# Designing a minibinder against a NusG family protein

The target is a transcription termination/antitermination NusG family protein from Erwiniaceae.

Target sequence: LHCQIIRAEIPDVCEQRPLCWQVATHRRRKMGEILSLVGGAVKCWYLLYCKSGFKNTIRRLNELGVEVYQPTMVKVQLRTDCHSVRLKEKPLFNNYLFLSFDVNQLHTTTICQIPGAIGFVRFGSEPCVVSPDVISAIECAKAKALNNDDGSVDCINVHPALILKIQDIVKLRSSDERMAEFTKLLSFIRE

Starting binder: SPAERARRMILQAAQILFQMLGAEEADLDYNPNDPNVATFRTRSGEYVLRFVDGRVRIQRRPQ

Backbone model:
């Protein structure tokens, strides 16, 4: 096996439709017609706050047909013997899961009845919707962080400013700080 | 320093390998006598990482 320089393509991880990001009533009717023609559900990404140890919660979500995304990062721990490094996979956002589902077919309250599911992140009374571009930017920012300036990661169809903002978030040491800055970013994008 | 660069490059490659393998944990042990060599251990296998000519070579040890 030889040294590998990984080039990542950012897949379209969500079939997000404009309706999920709109509040205008006239666009709502237009999207209902589009859904009829395509014959598909309108899935959006949401953020769920969970208790620790949510492997059972994820299994229950998958059984309901919910797609679950938990972005991770590599935590590097120096060992006391000075010649060893321990690598561990850790969540980027502790206690949070990204969920993709159609809120018209599966209500958020049903999900919150799952043991370990506490509640959805909301802006006011509405659940926060995460655009597919943000999901792609998270994966792009992670890949760029691993490759550290070598230019081997190209992120097609993701706004560079969004990638840069998420890269700054990923560099924050505390998961609470990362989530706080991430929700500020989501609020800004919504405007 | 050359040794510091080698250790940094090896660590970067180890992080990439860690993610490619889908590993939950791994140990990276640098060779104390050769900064250009380290052993990367997971539950599923063991790899030798060598920094040669500005690149990191990854070789899986036979089981």
């Amino acid at each position: 096996l030889h040294c590998q320089i990984i080039r990542a393509e950012i897949p379209d991880v969500c079939e997000q439709r404009p309706l999920c990001w709109q509040v205008a009533t006239h666009r709502r009717r237009k999207m209902g017609e589009i859904l009829s023609l395509v014959g598909g559900a309108v899935k959006c990404w949401y953020l769920l706050y969970c208790k620790s140890g949510f492997k059972n919660t994820i299994r229950r979500l998958n059984e309901l047909g919910v797609e679950v995304y938990q972005p991770t990062m590599v935590k590097v721990q120096l060992r006391t013997d000075c010649h060893s490094v321990r690598l561990k996979e850790k969540p980027l956002f502790n206690n949070y899961l990204f969920l993709s589902f159609d809120v018209n077919q599966l209500h958020t309250t049903t999900i919150c009845q799952i043991p370990g599911a506490i509640g959805f992140v909301r802006f006011g009374s509405e659940p926060c919707v995460v655009s597919p571009d943000v999901i792609s930017a998270i994966e792009c920012a992670k890949a760029k962080a691993l490759n550290n300036d070598d230019g081997s990661v190209d992120c097609i169809n993701v706004h560079p400013a969004l990638i840069l903002k998420i890269q700054d978030i990923v560099k924050l040491r505390s998961s609470d700080e990362r989530m706080a800055e991430f929700t500020k970013l989501l609020s800004f994008i919504r405007e | 320093s050359p040794a510091e660069r080698a250790r940094r490059m090896i660590l970067q490659a180890a992080q990439i390998l860690f993610q490619m393998l889908g590993a939950e944990e791994a140990d990276l042990d640098y060779n104390p006598n050769d900064p250009n060599v380290a052993t990367f251990r997971t539950r599923s296998g063991e790899y030798v990482l060598r920094f040669v000519d500005g690149r990191v070579r990854i070789q899986r040890r036979p089981q």

All structures and outcomes here are computed predictions, and none has been tested experimentally.

## The binder's first helix and second strand

Problem: Should the binder substitutions p.Leu11Lys/p.Gln12Phe go into the affinity-maturation round?

Solution: No; they are predicted to undermine binding, so the starting design remains the baseline. In the first helix, Leu11 packs against target Val76, while Gln12 only grazes the region around target Leu146. The variant has no reliable pose. Lysine may suit a nonpolar neighbor poorly, but this step cannot separate the two substitutions.

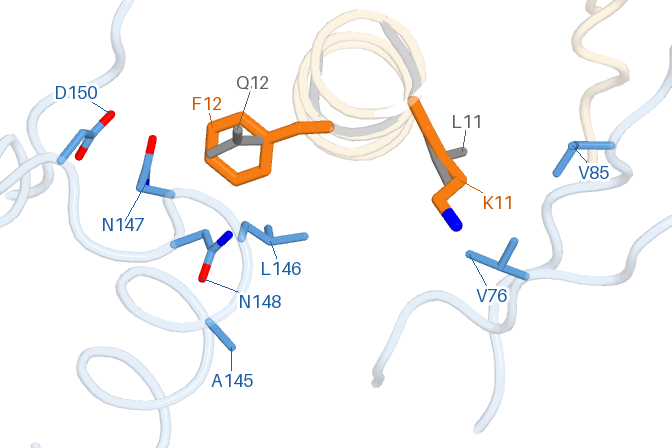
The p.Leu11Lys/p.Gln12Phe site near target Val76 and Leu146, overlaid on the earlier pose, with old side chains gray, new ones orange and target residues blue. Dashes in these pictures mark polar contacts in a single prediction; the discussion ignores those that don't recur across predictions.

Problem: Does p.Ala14Leu damage the interface?

Solution: Yes, predicted binding suffers, and the baseline stays. Helix residue Ala14 lies just within reach of target Leu87. With leucine there, the binder cannot be placed confidently, perhaps because the larger side chain lacks room.

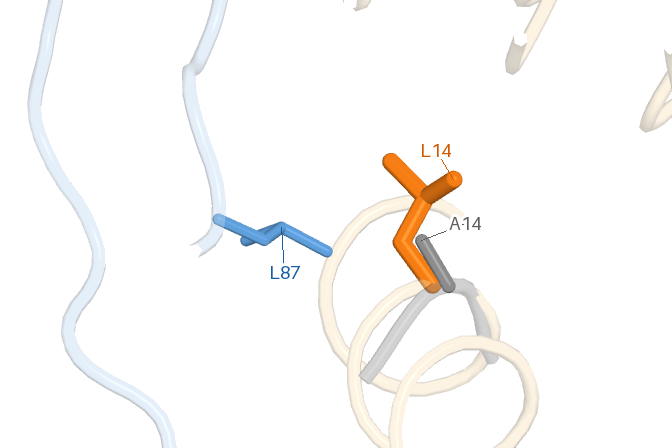
The p.Ala14Leu site and target Leu87, overlaid on the earlier pose.

Problem: Tell me whether p.Phe40Leu affects how the binder binds.

Solution: It seems to: predicted binding improves, and this becomes the baseline. Both residues, on the second strand, only brush target Leu87, so direct contacts do not explain the gain. The pose shifts, suggesting that a smaller hydrophobic side chain lets the binder settle differently.

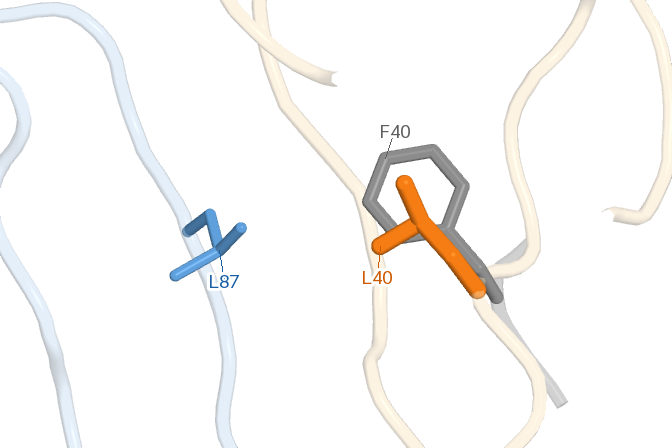
The p.Phe40Leu substitution beside target Leu87.

## The loop after the binder's first strand

Problem: Is p.Pro32Gln worth taking into affinity maturation?

Solution: It is optional; predicted binding is about the same, and the baseline keeps proline. Either residue rests against target His83, so this contact does not appear to need a ring. The pose moves, and binder Gln15 loses its packing with target Leu146.

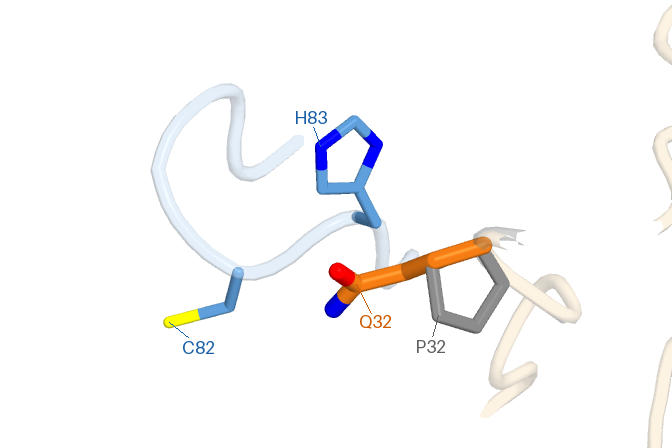
The p.Pro32Gln site with target Cys82 and His83, the old binder overlaid on the new pose.

## The helix face and the neighboring strand

Problem: Can you tell me whether p.Gln15Met/p.Ile16Arg harms the interface?

Solution: No harm is predicted; binding likely benefits, and both enter the baseline. Gln15 packs against target Val76 and Leu146, and Met15 adds target Val74. Arg16 gives up isoleucine's packing on target Ile6 and Leu146, only skimming Leu146 and Asn147. Flexible, nonpolar methionine plausibly suits this hydrophobic patch, though neither substitution is tested alone.

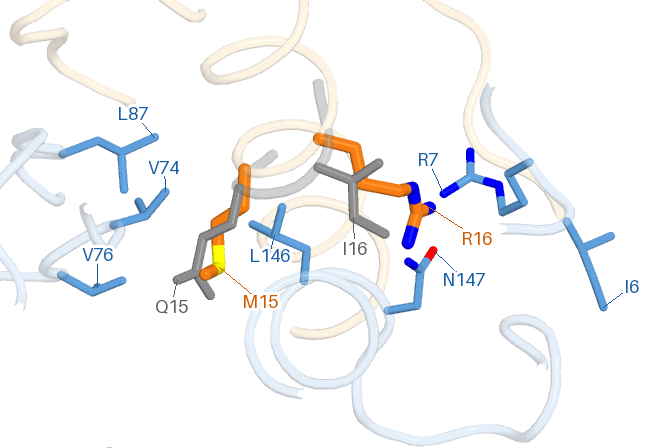
The p.Gln15Met/p.Ile16Arg substitutions with target Ile6, Val74, Val76, Leu146 and Asn147.

Problem: Tell me whether p.Arg8His/p.Phe18Glu/p.Glu24His affects binding.

Solution: It seems to: modelled binding weakens greatly, and the baseline stands. His8 forms a hydrogen bond to target Asn148, which Arg8 hardly reaches, and loop residue 24 keeps its backbone bond to target Glu89. However, Phe18 covers target Val74, Leu87, Lys88 and Glu89, whereas Glu18 retains only Leu87. Putting charge on this largely nonpolar surface is a likely, but not isolated, cause.

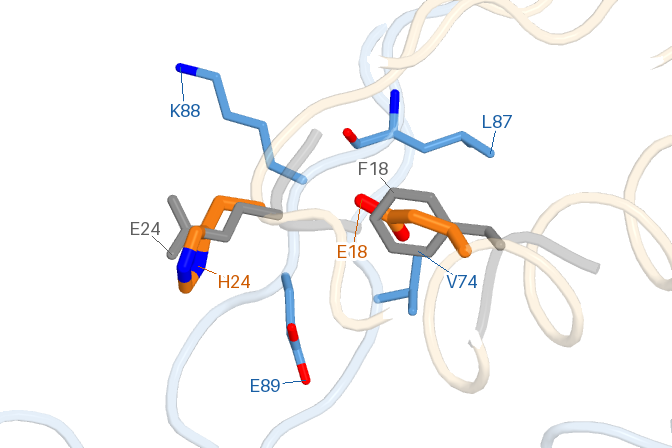
The p.Phe18Glu/p.Glu24His substitutions with target Val74, Leu87, Lys88 and Glu89.

Problem: Should p.Phe18Pro/p.Glu24Val/p.Leu40Phe go forward?

Solution: No; the set is predicted to weaken binding and is left out. Pro18 trades phenylalanine's broad packing for a faint touch on target Glu89, and proline can also distort a helix. Val24 preserves the backbone bond to Glu89. Phe40 packs against target Leu87 in a shifted pose, but restores a residue disfavored earlier, so the blame may be shared.

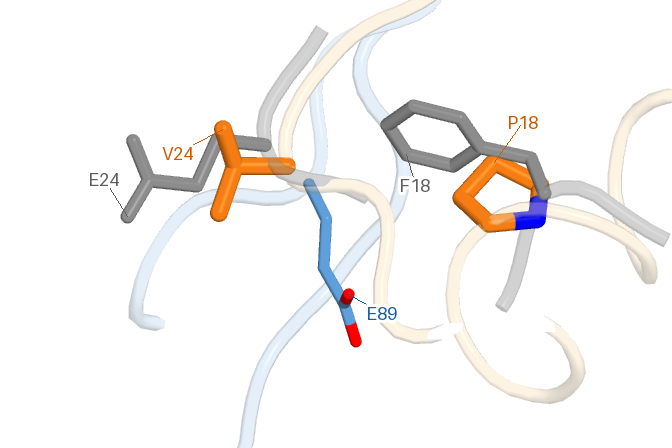
The p.Phe18Pro/p.Glu24Val sites with target Glu89, the old binder overlaid on the new pose.

Problem: Does p.Leu28Trp/p.Tyr30Arg damage the interface?

Solution: Yes, predicted binding suffers severely, and the baseline is kept. Leu28 and Tyr30, on the binder's first strand, make backbone hydrogen bonds to target Val85 and His83 respectively, and Tyr30 also packs against His83. No dependable pose emerges for the variant. Added bulk or charge may disrupt this strand pairing.

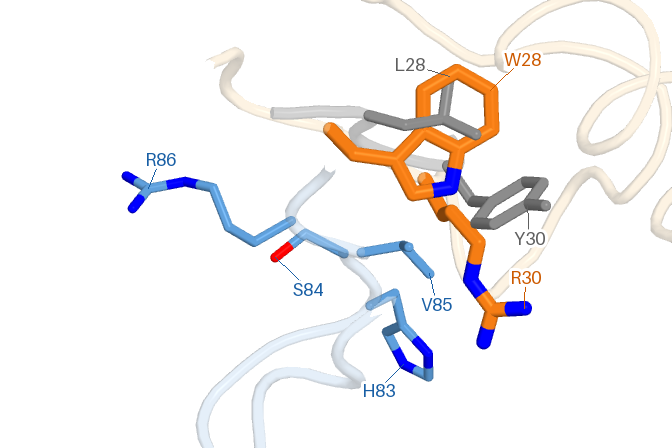
The p.Leu28Trp/p.Tyr30Arg sites along target His83 to Arg86, overlaid on the earlier pose.

Problem: Tell me whether p.Phe18Trp/p.Glu25Asp/p.Asp27Val affects binding.

Solution: It seems to: computed binding weakens, so none is adopted. Trp18 keeps phenylalanine's partners. On the first strand, Asp25 rests against target Lys88 instead of making glutamate's salt bridge to target Arg86, and Val27 loses aspartate's bridges to target Arg79 and Arg86. Binder Glu24 also loses its backbone bond to target Glu89. The missing charge pairs are a plausible explanation.

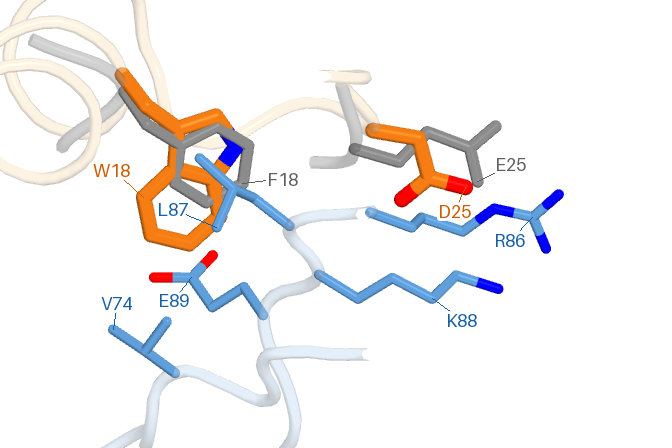
The p.Phe18Trp/p.Glu25Asp substitutions with target Val74 and Arg86 to Glu89.

## The helix opposite target Leu146 and Val74

Problem: Should p.Gln12Phe on its own go into affinity maturation?

Solution: Yes; it is predicted to boost binding greatly and joins the baseline. Gln12 now packs only against target Asn148, whereas Phe12 also covers target Leu146, probably burying more nonpolar surface. Binder Arg16 gains a hydrogen bond to target Asn147. This points to Lys11 as the liability in the first step, although the baseline has since changed.

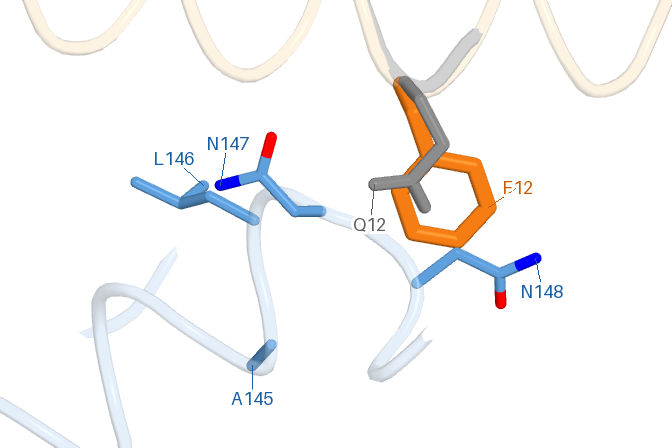
The p.Gln12Phe site with target Ala145 to Asn148, the old binder overlaid on the new pose.

Problem: Would p.Gln19Leu hurt the interface?

Solution: No, predicted binding holds about level, and the baseline is unchanged. Gln19 makes only glancing contact with target Thr72, Val74 and Leu146, while Leu19 packs against Val74, Glu89 and Leu146. The pose shifts and binder Glu24 loses its backbone bond to target Glu89, which may offset the added packing.

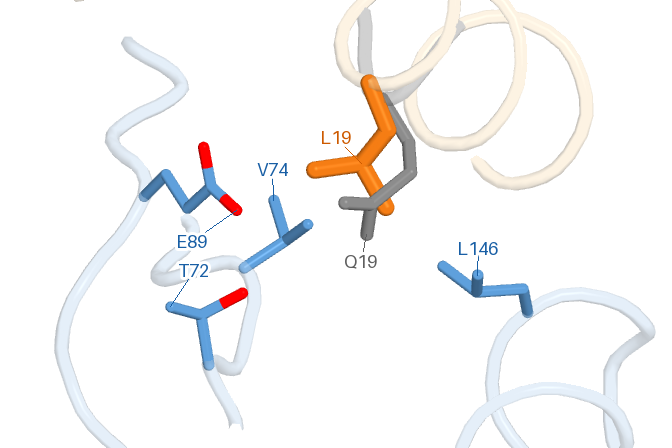
The p.Gln19Leu substitution with target Thr72, Val74, Glu89 and Leu146.

Problem: Tell me whether p.Met15Thr affects binding.

Solution: It seems to: predicted binding falls sharply, so methionine stays. Met15 now spans target Val74, Val76, Leu87 and Leu146; Thr15 reaches only Val74. The pose moves, and binder Arg16 loses a hydrogen bond to the backbone of target Leu146. Threonine is probably too short and polar to fill this space.

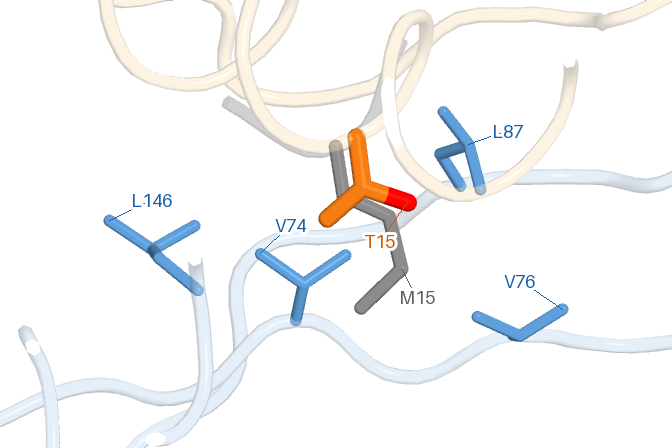
The p.Met15Thr substitution with target Val74, Val76, Leu87 and Leu146.

Problem: Should p.Phe18Leu/p.Gln19Leu/p.Glu24Lys go forward?

Solution: Yes; the set is predicted to strengthen binding and becomes the baseline. Leu18 keeps target Val74 and Leu87 but releases Lys88 and Glu89, while Leu19 again packs against target Val74, Glu89 and Leu146. Lys24 retains the backbone bond to Glu89 and adds a salt bridge, replacing like charges with opposite ones. Since Leu19 alone makes little difference, the gain presumably needs at least one of the other substitutions.

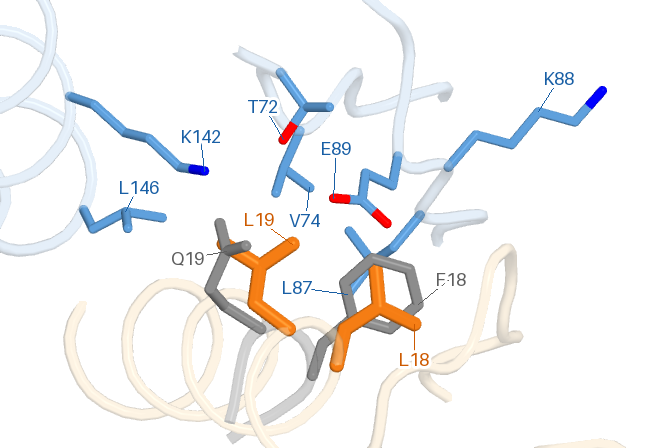
The p.Phe18Leu/p.Gln19Leu substitutions with target Val74, Leu87, Glu89 and Leu146.

## The start of the binder's first strand

Problem: Does p.Glu25Leu damage the interface?

Solution: No, modelled binding is about the same, and the baseline keeps glutamate. By now Glu25 simply lies against target Lys88, with no salt bridge to lose. Leu25 packs against both Lys88 and target Arg86, suggesting that their long side chains accept either kind of neighbor.

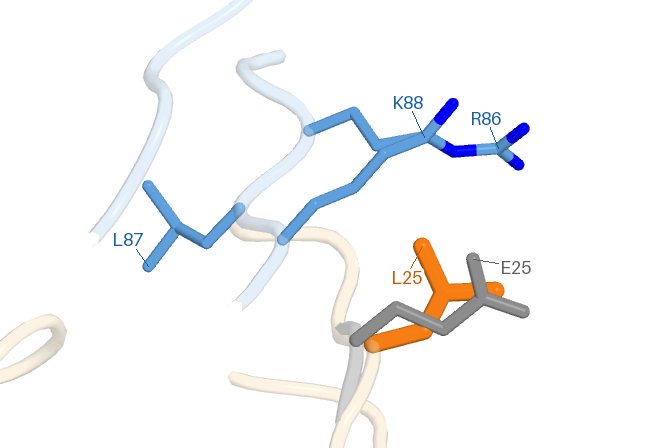
The p.Glu25Leu site with target Arg86 to Lys88, the old binder overlaid on the new pose.

## Around target Leu146 and Leu87

Problem: Tell me whether p.Phe12Val affects binding.

Solution: It seems to: predicted binding weakens greatly, and phenylalanine stays. Val12 still packs against target Leu146 and Asn148, and even adds Asn147, so the contacts do not explain the loss. A broad ring may cover this surface better than a short, branched side chain.

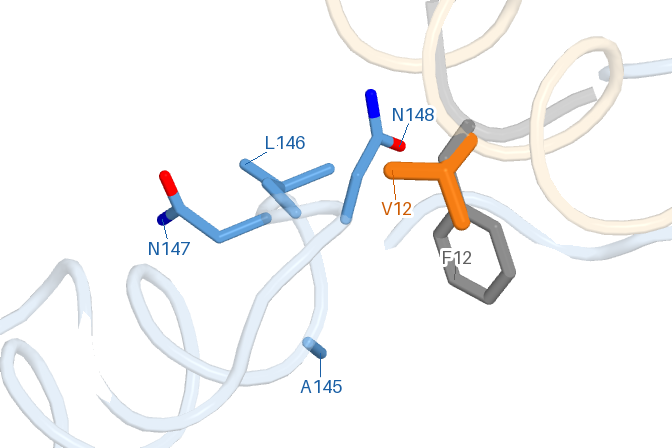
The p.Phe12Val substitution with target Ala145 to Asn148.

Problem: Does p.Leu40Asp belong in the affinity-maturation round?

Solution: No; it is predicted to undermine binding badly and is dropped. Asp40 loses leucine's light touch on target Leu87, and the pose shifts. Binder Met15 loses target Val76, binder Leu18 loses target Val74, and binder Arg16 loses its bond to the target Leu146 backbone. Position 40 may support the helix from within, a role ill suited to a charged residue.

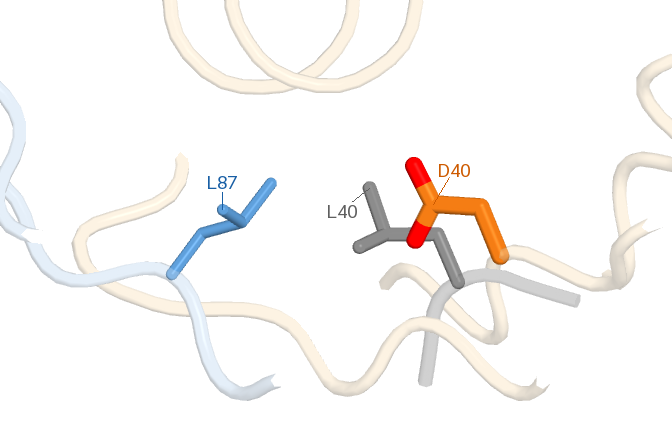
The p.Leu40Asp substitution beside target Leu87.

Problem: Can you tell me whether p.Arg16Gln harms the interface?

Solution: Yes, binding is expected to suffer, so arginine remains. Both residues hydrogen-bond to target Asn147 and the backbone of target Leu146, but only arginine also packs against Leu146. Its longer side chain probably helps by providing both kinds of contact.

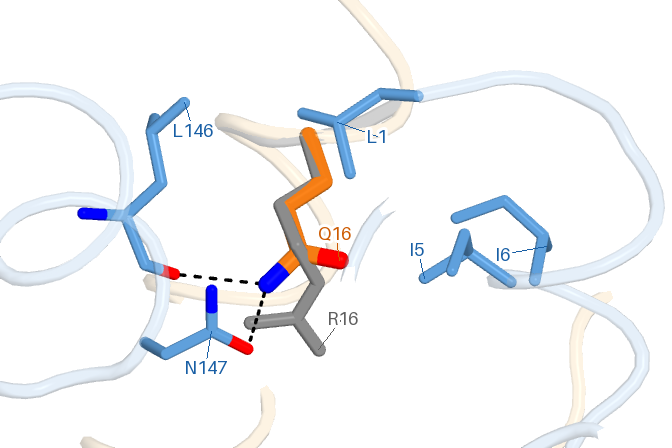
The p.Arg16Gln site with target Leu146 and Asn147, the old binder overlaid on the new pose.

## The end of the binder's first strand

Problem: Tell me whether p.Tyr30Trp affects binding.

Solution: It doesn't appear to: predicted binding is about level, and the baseline keeps tyrosine. Trp30 preserves the backbone bond to target His83 but packs against target Ser84 and Val85 instead of His83. Either aromatic ring seems acceptable here.

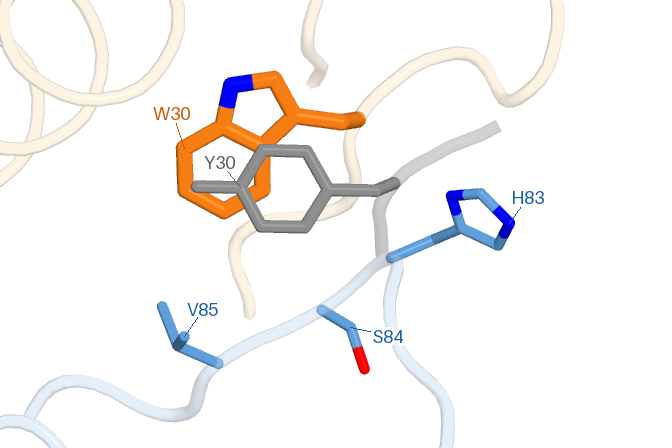
The p.Tyr30Trp substitution with target His83, Ser84 and Val85.

## The whole interface

The best design carries p.Gln12Phe/p.Gln15Met/p.Ile16Arg/p.Phe18Leu/p.Gln19Leu/p.Glu24Lys/p.Phe40Leu. It has a confidently modelled interface and is predicted to bind far better than the starting design.

Final binder: SPAERARRMILFAAMRLLLMLGAKEADLDYNPNDPNVATLRTRSGEYVLRFVDGRVRIQRRPQ

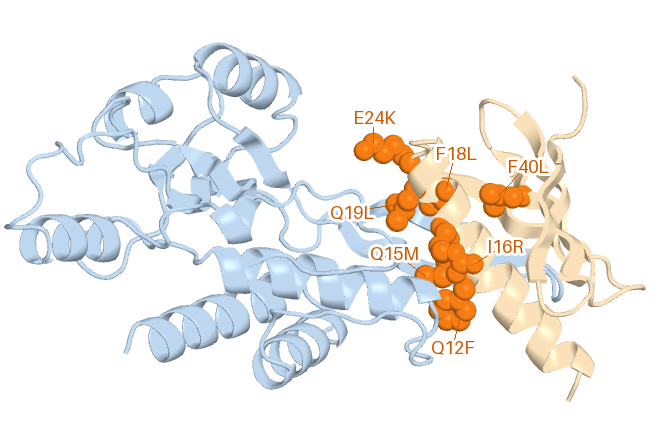
The final complex, with the target pale blue, the binder pale orange and side chains that differ from the start as orange spheres.

The predictions favor a hydrophobic helix face over target Val74, Val76, Leu87 and Leu146. On the binder, that means a large ring at 12, a long nonpolar side chain at 15, and leucines at 11, 18 and 19. Arg16 adds packing and hydrogen bonds, while Leu40 seems to help indirectly.

They also favor binder residues 24 to 30 pairing through their backbone with target His83 to Glu89, with Lys24 opposite target Glu89 and Asp27 opposite target Arg79 and Arg86. Binder positions 25, 30 and 32 tolerate some variation.

The predictions disfavor extra bulk at binder position 14, short side chains at 12 and 15, glutamine at 16 and aspartate at 40. With less certainty, because these substitutions come in groups, they also argue against charge at 11 or 18, proline at 18, losing the acid at 27, and combining Trp28 with Arg30.